# Designing a minibinder against an NTF2 family protein

The target is a nuclear transport factor 2 family protein from Geodermatophilaceae.

Target sequence: MSSAEATDVLAVMGVLNRYAWALDTRDWEGLREVFAADLRADYGAFTVAGVDEMVERMRTSHAHVDSTQHLIGGHDVRVDGDTARTRCQVIATLRRAGRPPRTYRTGAWYADELVRTAAGWRIAVRTATGIWSEGDREVLRPPEP

Starting binder: MTKEERKEEVEEAVRLMREYLLKGAKSEEEKRKILRAVNKFEDEMEEYVKYDSLEESPQANEVLRKAMKDFIEDLGEPAKRALEYAGFGSQF

The two are predicted to dock like this:
Amino acid sequence: MSSAEATDVLAVMGVLNRYAWALDTRDWEGLREVFAADLRADYGAFTVAGVDEMVERMRTSHAHVDSTQHLIGGHDVRVDGDTARTRCQVIATLRRAGRPPRTYRTGAWYADELVRTAAGWRIAVRTATGIWSEGDREVLRPPEP
Amino acid sequence: MTKEERKEEVEEAVRLMREYLLKGAKSEEEKRKILRAVNKFEDEMEEYVKYDSLEESPQANEVLRKAMKDFIEDLGEPAKRALEYAGFGSQF
Repeated sequence: MSSAEATDVLAVMGVLNRYAWALDTRDWEGLREVFAADLRADYGAFTVAGVDEMVERMRTSHAHVDSTQHLIGGHDVRVDGDTARTRCQVIATLRRAGRPPRTYRTGAWYADELVRTAAGWRIAVRTATGIWSEGDREVLRPPEP
Repeated sequence: MTKEERKEEVEEAVRLMREYLLKGAKSEEEKRKILRAVNKFEDEMEEYVKYDSLEESPQANEVLRKAMKDFIEDLGEPAKRALEYAGFGSQF
């Protein structure tokens, strides 16, 4: 692997990890530095067209939970010029404060296609595959309308 | 996920969706509409629980998306919120 390839691999992994940090720090607008504007994503239960929809989706499913942690790992990265194909795994832990505190956990895989833009690498295509879930689904209860 | 695990997941999801939607219902007519939509979702999900391998995930997801689409068409925004509660949101 050349030095230039290694730099690209690290940059691509950085984007994947930035996704998790954006969610876990409630930086919804930060997702625009992760995803391409014309993103296409398939999360199984739903699909996303464009980064605006992704931002809204992630905010809606996470903002009402007291804390989240998305642990990203197991990276498989292949860079080919200005595109990259990646796989990684995620374990998401969502919690609500309380006595006792409540925890919901889920594991999934991401298969991503990234493109190099003038502003850096961005995820252009994502396929997320849910593998398991466990814990207290009351954590997920949305706000009353 | 095994067939039994999928079945249990769907049963729990349906229970949660029913509970959530009925708590918000303001009339007996609305309650009947909710129950019809939830029962229809459960019926459409009968095919979903037949898949038991990751290789079959695309086929299972097609069934799920159709059931969710129909459910949202039936009840609108409340259905979207119920699906989030049931774990069909963007948790990862």

Every structure and binding outcome here came from computation, not measurement.

## The helices and the C-terminal tail

Round 1 tried E12K/N61Q/E84F, and predicted binding fell. Binder N61 had rested against target G44, E84 had only grazed the target, and E12 had made no steady contact. The variant could not be placed with confidence, so the contacts could not explain the loss. The starting design remained the baseline.

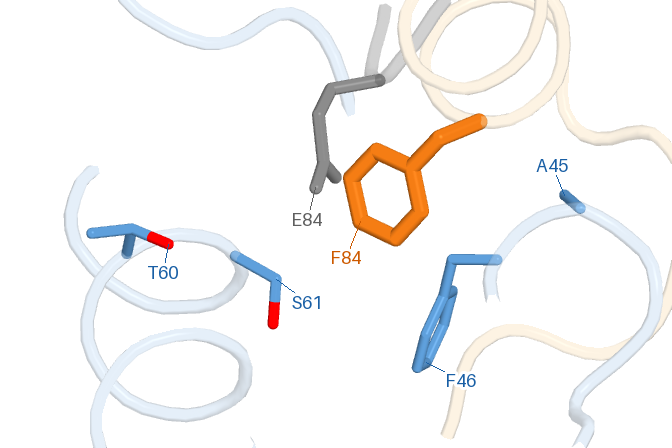
E84F near target A45, F46, T60 and S61, with the old side chain gray, the new one orange and target residues blue. Here and below, any dashes link polar atoms that lie close in one sampled model; the discussion ignores those that don't recur across predictions.

In round 2's Q91L/F92E variant, modelled recognition of the target was poorer. The binder's terminal F92 had nestled among target Y43, T106, A108, A128 and G130. Glutamate kept the backbone hydrogen bonds to target Y19 and Y110 but packed only against T106. The binder shifted, moving residue 91 from target L94 and L140 to Y43, R57 and M58. A charged side chain may have suited this largely nonpolar pocket badly. Neither replacement was kept.

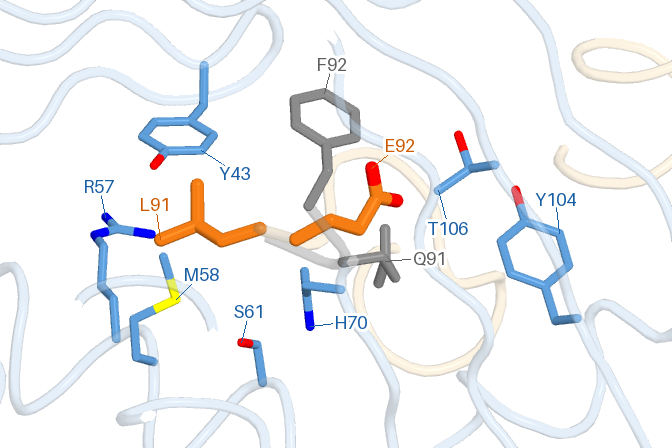
Q91L/F92E with target Y43, R57, M58, S61, H70, Y104 and T106.

With A13V/Y85F/Q91L in round 3, predicted association improved greatly, giving a new baseline. On helix 1, V13 reached target R137, which alanine had not, and binder E9 and E12 formed salt bridges to that arginine. On helix 4, F85 gave up the tyrosine's hydrogen bonds to target E138 and R141 and lay against L140, R141 and P142. In the tail, L91 kept the glutamine's contacts and added target S61 and H62. Better nonpolar packing was a plausible cause, but no single replacement could take the credit.

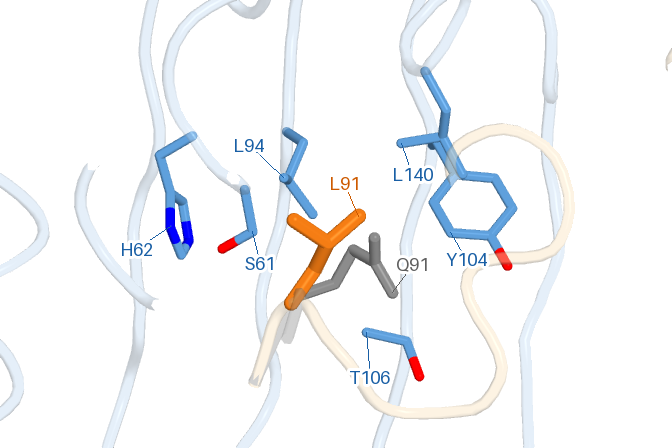
Q91L with target S61, H62, L94, Y104, T106 and L140.

## Around the target's C-terminal prolines

Round 4 introduced R81Y, and computed binding deteriorated against the baseline. Tyrosine packed against target P142 and P145, which arginine had only brushed. However, binder E12 lost its salt bridge to target R137, and V13 lost contact there too. The local gain apparently cost more elsewhere, and R81 stayed.

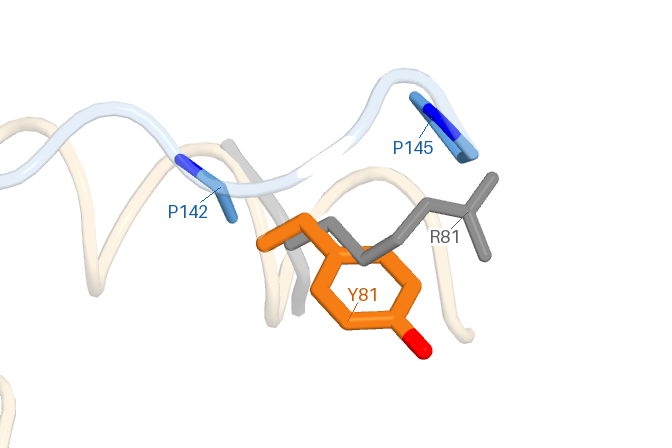
R81Y beside target P142 and P145.

Under E84M in round 5, predicted affinity moved upward. Glutamate had made only glancing contact with target T60, H64 and L140, whereas methionine packed against H64, P142 and P143. A flexible, uncharged side chain probably fitted these rings better. M84 joined the baseline, even though binder R65 lost its salt bridge to target D42.

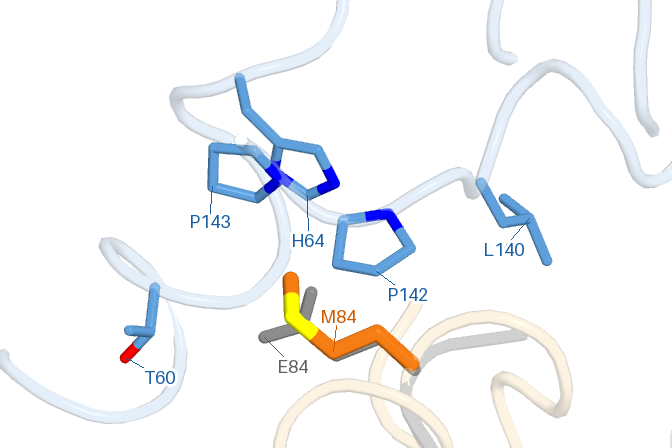
E84M with target T60, H64, L140, P142 and P143.

## Target R137, W109 and the binder's tail

Round 6's sequence, containing E9M/E12F/L54M, was predicted to bind much more loosely and was dropped. Binder E9 had hydrogen-bonded to target S133 and paired with R137, but methionine made no steady contact. F12 still touched the arginine without being able to form a salt bridge. On helix 3, M54 kept target W109 but lost I131. Removing both acidic partners of R137 was a likely cause, though not an isolated one.

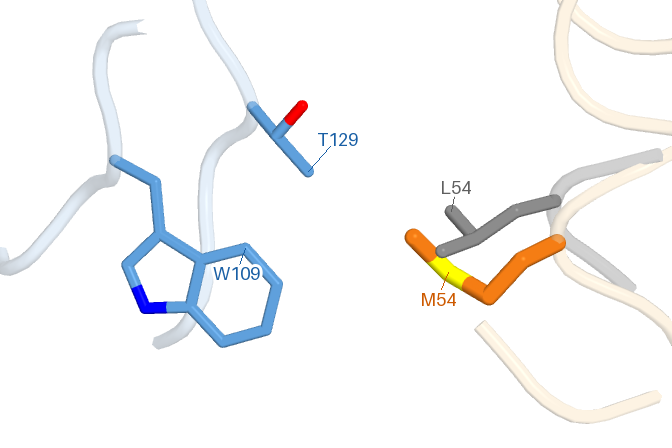
L54M near target W109 and T129, with the old binder laid onto the new pose.

After E12Q/S57V in round 7, computed binding was about the same, and the baseline stood. Binder Q12 still packed against target R137, with a hydrogen bond in place of the salt bridge. Neither serine nor valine at binder position 57 made steady contact. Position 12 thus seemed able to do without its charge when a polar group still reached the arginine.

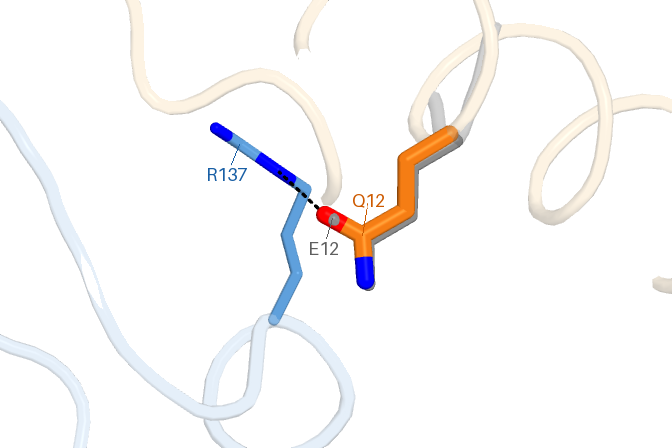
E12Q beside target R137.

In round 8's E9W/S57Q/S90E variant, predicted recognition was far poorer, and nothing was kept. Binder W9 lost the glutamate's contacts with target S133 and R137, while Q57 found no steady partner. In the tail, E90 kept target F46 and added Y43, but lost the serine's backbone hydrogen bond to S61. Either the missing acid at 9 or the new charge beside aromatic rings could have hurt.

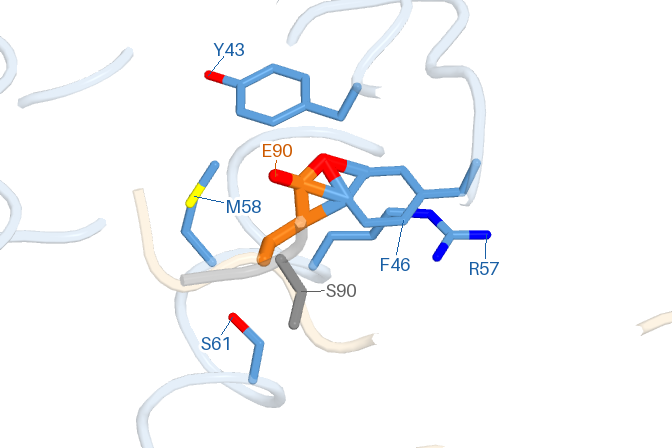
S90E with target Y43, F46, R57, M58 and S61.

With L54T/R81K/L91Y in round 9, modelled association deteriorated sharply, so the baseline was retained. The shorter T54 no longer reached target W109 or I131, and K81 lost target P145. The bulkier Y91 stayed against target L94 and L140 but lost Y104 and the backbone hydrogen bond to H62. Binder E12 and V13 also left target R137, so the blame could not be localized.

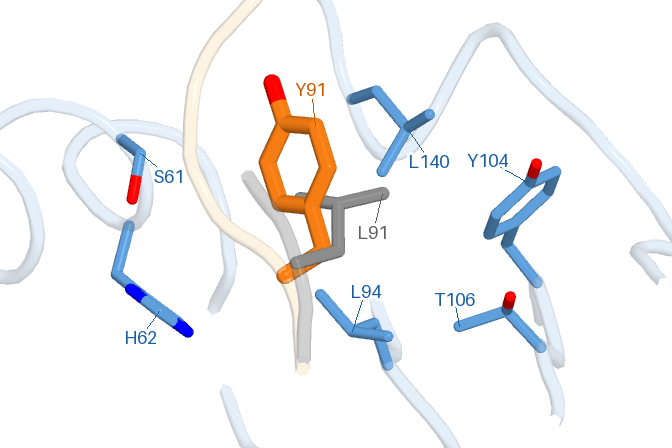
L91Y with target S61, H62, L94, Y104, T106 and L140.

## Helix 4 and the turn into the tail

Round 10 tested F88L alone, and predicted binding fell far below the baseline. Phenylalanine had only skimmed target A45 and F46, and leucine actually packed against A45. Yet binder E9 and E12 lost contacts with target R137. The local contacts did not explain so large a loss. Perhaps the ring helped hold the binder's own shape, and it was retained.

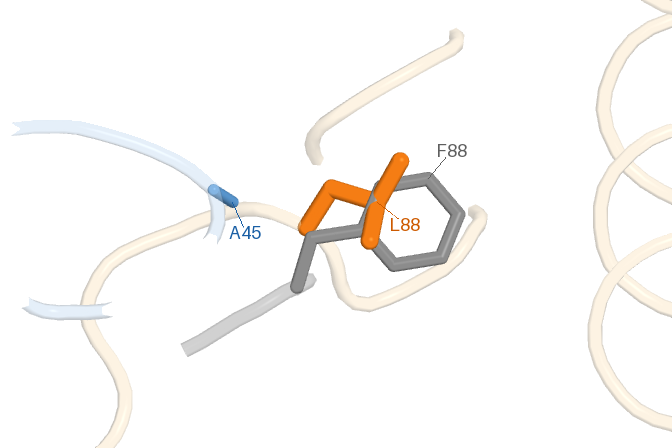
F88L beside target A45.

Under F85L/F88Q in round 11, expected affinity moved downward, and both replacements were discarded. Binder L85 preserved the backbone hydrogen bond to target R137 and the packing against R141 and P142. Q88, like the phenylalanine, made only marginal contact. The contacts offered little explanation, although two aromatic rings had been removed.

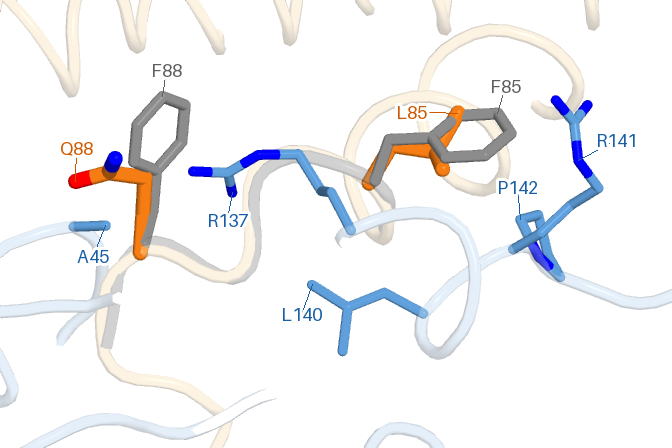
F85L/F88Q with target A45, R137, L140, R141 and P142.

Round 12's sequence, carrying R81E/G89P, bound far more loosely in the prediction and was set aside. Binder E81 lost target P145 and only grazed P142, while P89 lost glycine's light contact with target Y43 and F46. Helix 1's hold on target R137 also loosened. Proline restricts the backbone and may have misdirected the tail, but the charge reversal could also have been responsible.

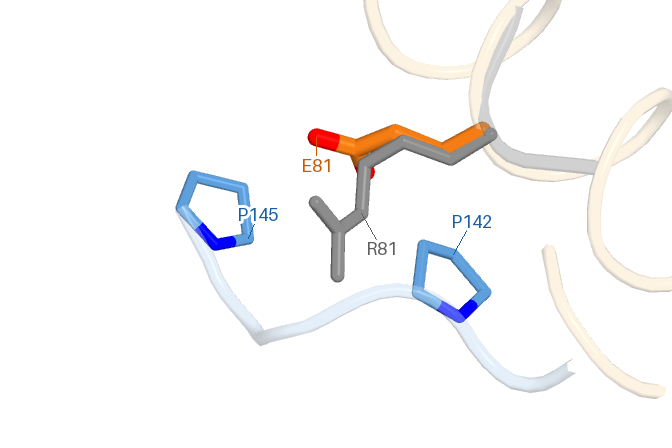
R81E near target P142 and P145, with the old binder laid onto the new pose.

## The binder's contacts around target R137

After E12D/V13E in round 13, predicted binding was greatly reduced, and the baseline stayed. Both original binder residues had touched target R137, and neither new one made steady contact. Aspartate may have been too short at 12, while glutamate put a charge where valine had supplied nonpolar packing. Adding acid near an arginine was evidently not enough.

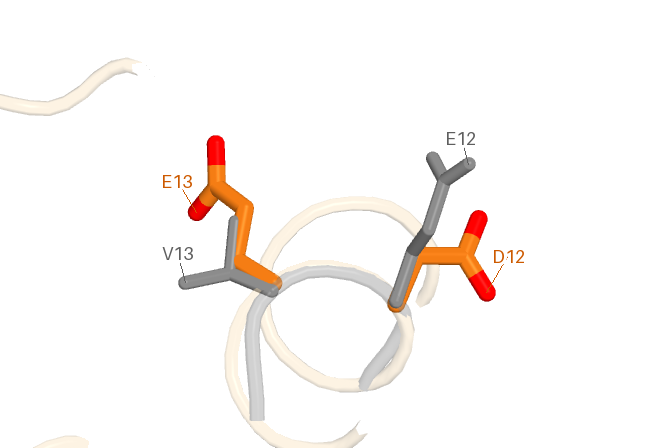
E12D/V13E, with the old binder laid onto the new pose and no target residue close enough to draw.

In round 14's F85Q variant, modelled recognition was much poorer, so F85 was kept. Glutamine gained a hydrogen bond to target R141, but lost the packing on P142 and the backbone hydrogen bond to R137. Binder E12 also let go of that arginine. The new polar bond apparently could not replace a broad nonpolar face against the target's proline.

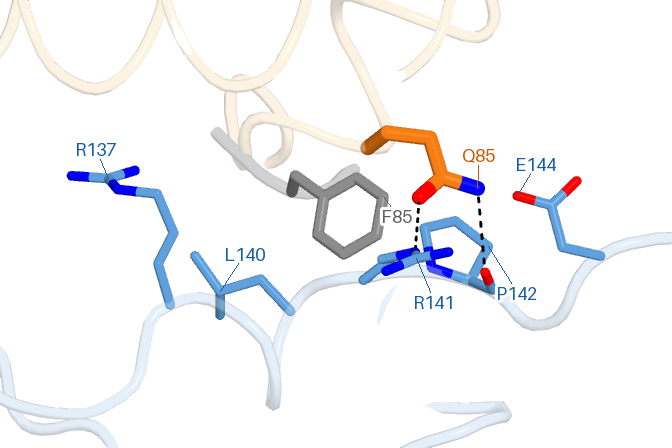
F85Q with target R137, L140, R141, P142 and E144.

With E9D in round 15, predicted association held about steady, and the baseline kept E9. Aspartate lost some packing but preserved the hydrogen bond to target S133 and the salt bridge to R137. At this position, the acidic group seemed to matter more than side-chain length.

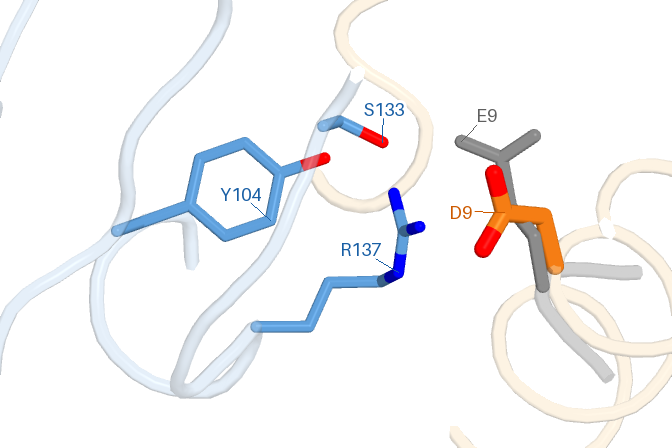
E9D with target Y104, S133 and R137.

## Helix 3 and the tail's pocket

Round 16 brought V13I/S57R, and computed binding improved over the baseline, so both were carried forward. Binder I13 packed against target R137 as valine had. Binder R57 hydrogen-bonded to the backbone of target G130, where serine had made no steady contact. Arginine's long reach could explain the gain, though this round did not separate the two replacements.

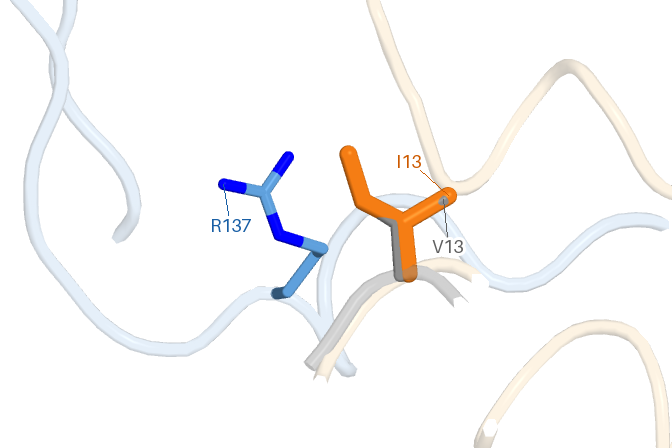
V13I beside target R137.

Under F92Q in round 17, predicted affinity hardly moved, and F92 stayed. Glutamine lost the ring's packing on target Y43, A128 and G130 and the backbone bond to Y110. It still held Y19, packed against A108 and Y110, and added a hydrogen bond to T106. The pocket therefore tolerated a neutral polar residue, suggesting that charge, more than the lost ring, had been the trouble in round 2.

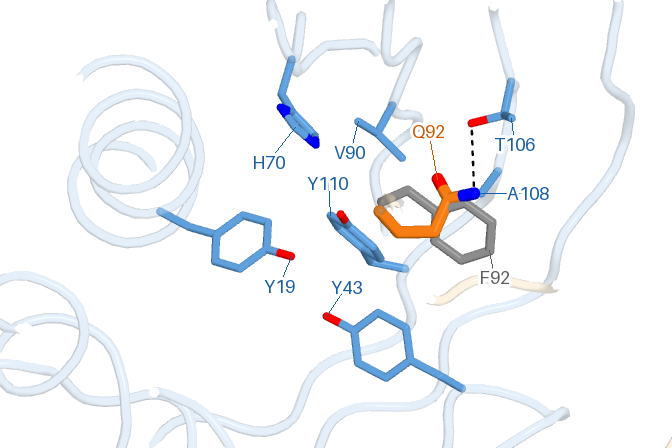
F92Q with target Y19, Y43, H70, V90, T106, A108 and Y110.

Round 18's sequence, with R57S, was predicted to bind more loosely. Serine lost the hydrogen bond to target G130, and binder E9 and E12 packed less against target R137. This reversal isolated binder R57 as a contributor, probably through its reach to the target backbone, and the arginine was kept.

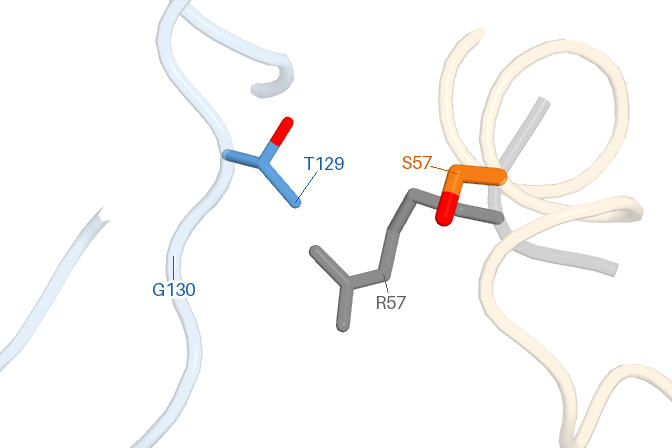
R57S near target T129 and G130.

After L91Q in round 19, computed binding was essentially unchanged, and L91 remained. Glutamine preserved the backbone hydrogen bonds to target H62 and H70 and the packing on L94 and Y104, while trading L140 for T106. This hinted that round 3's gain owed more to A13V or Y85F, although the surrounding sequence had since changed.

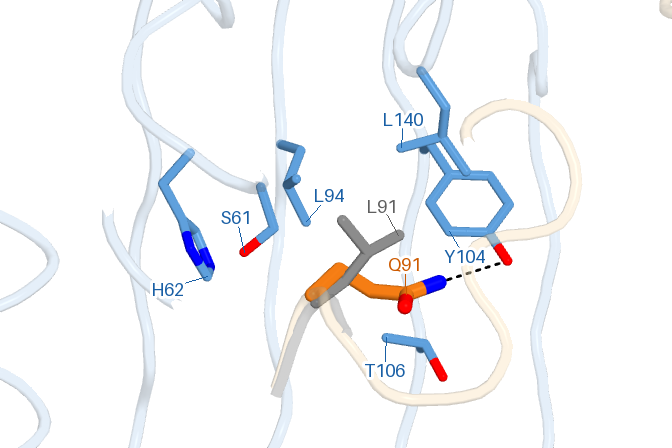
L91Q with target S61, H62, L94, Y104, T106 and L140.

## What this target wants from a binder

The best design came from round 16 and carried A13I/S57R/E84M/Y85F/Q91L relative to the start. It was predicted to bind far better, with a confidently modelled interface.

Final binder: MTKEERKEEVEEIVRLMREYLLKGAKSEEEKRKILRAVNKFEDEMEEYVKYDSLEERPQANEVLRKAMKDFIEDLGEPAKRALMFAGFGSLF

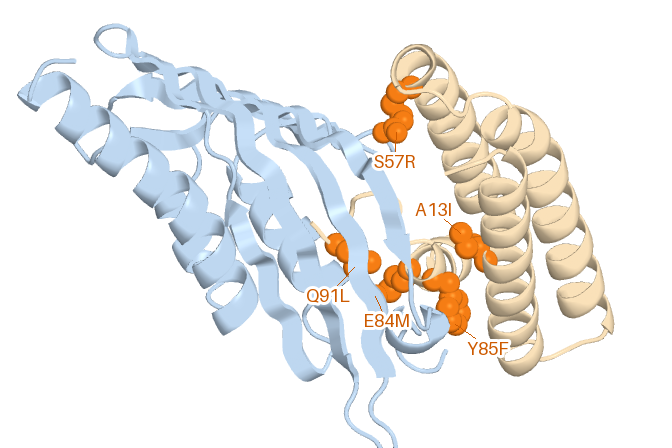
The final complex, with the target pale blue, the binder pale orange and side chains that differ from the start as orange spheres.

The predictions favored surrounding target R137 with an acid at binder position 9, glutamate or glutamine at 12, and valine or isoleucine at 13. Every large predicted loss came with fewer contacts to this arginine, even when the replacements lay elsewhere. By contrast, the salt bridge from binder R65 to target D42 appeared in better and worse designs alike and was a poor guide.

Against the target's proline-rich end, the predictions favored methionine at binder position 84 and phenylalanine at 85. On helix 3 they favored arginine at 57, reaching the backbone of target G130. The binder's tail relied on backbone hydrogen bonds and accepted leucine or glutamine at 91, and phenylalanine or glutamine at 92.

Single replacements argued against glutamine at binder position 85, leucine at 88, tyrosine at 81 and serine at 57. Combined replacements suggested, less firmly, keeping L54 against target W109 and avoiding nonpolar residues at 9, proline at 89, tyrosine at 91, and glutamate at 13, 90 or 92.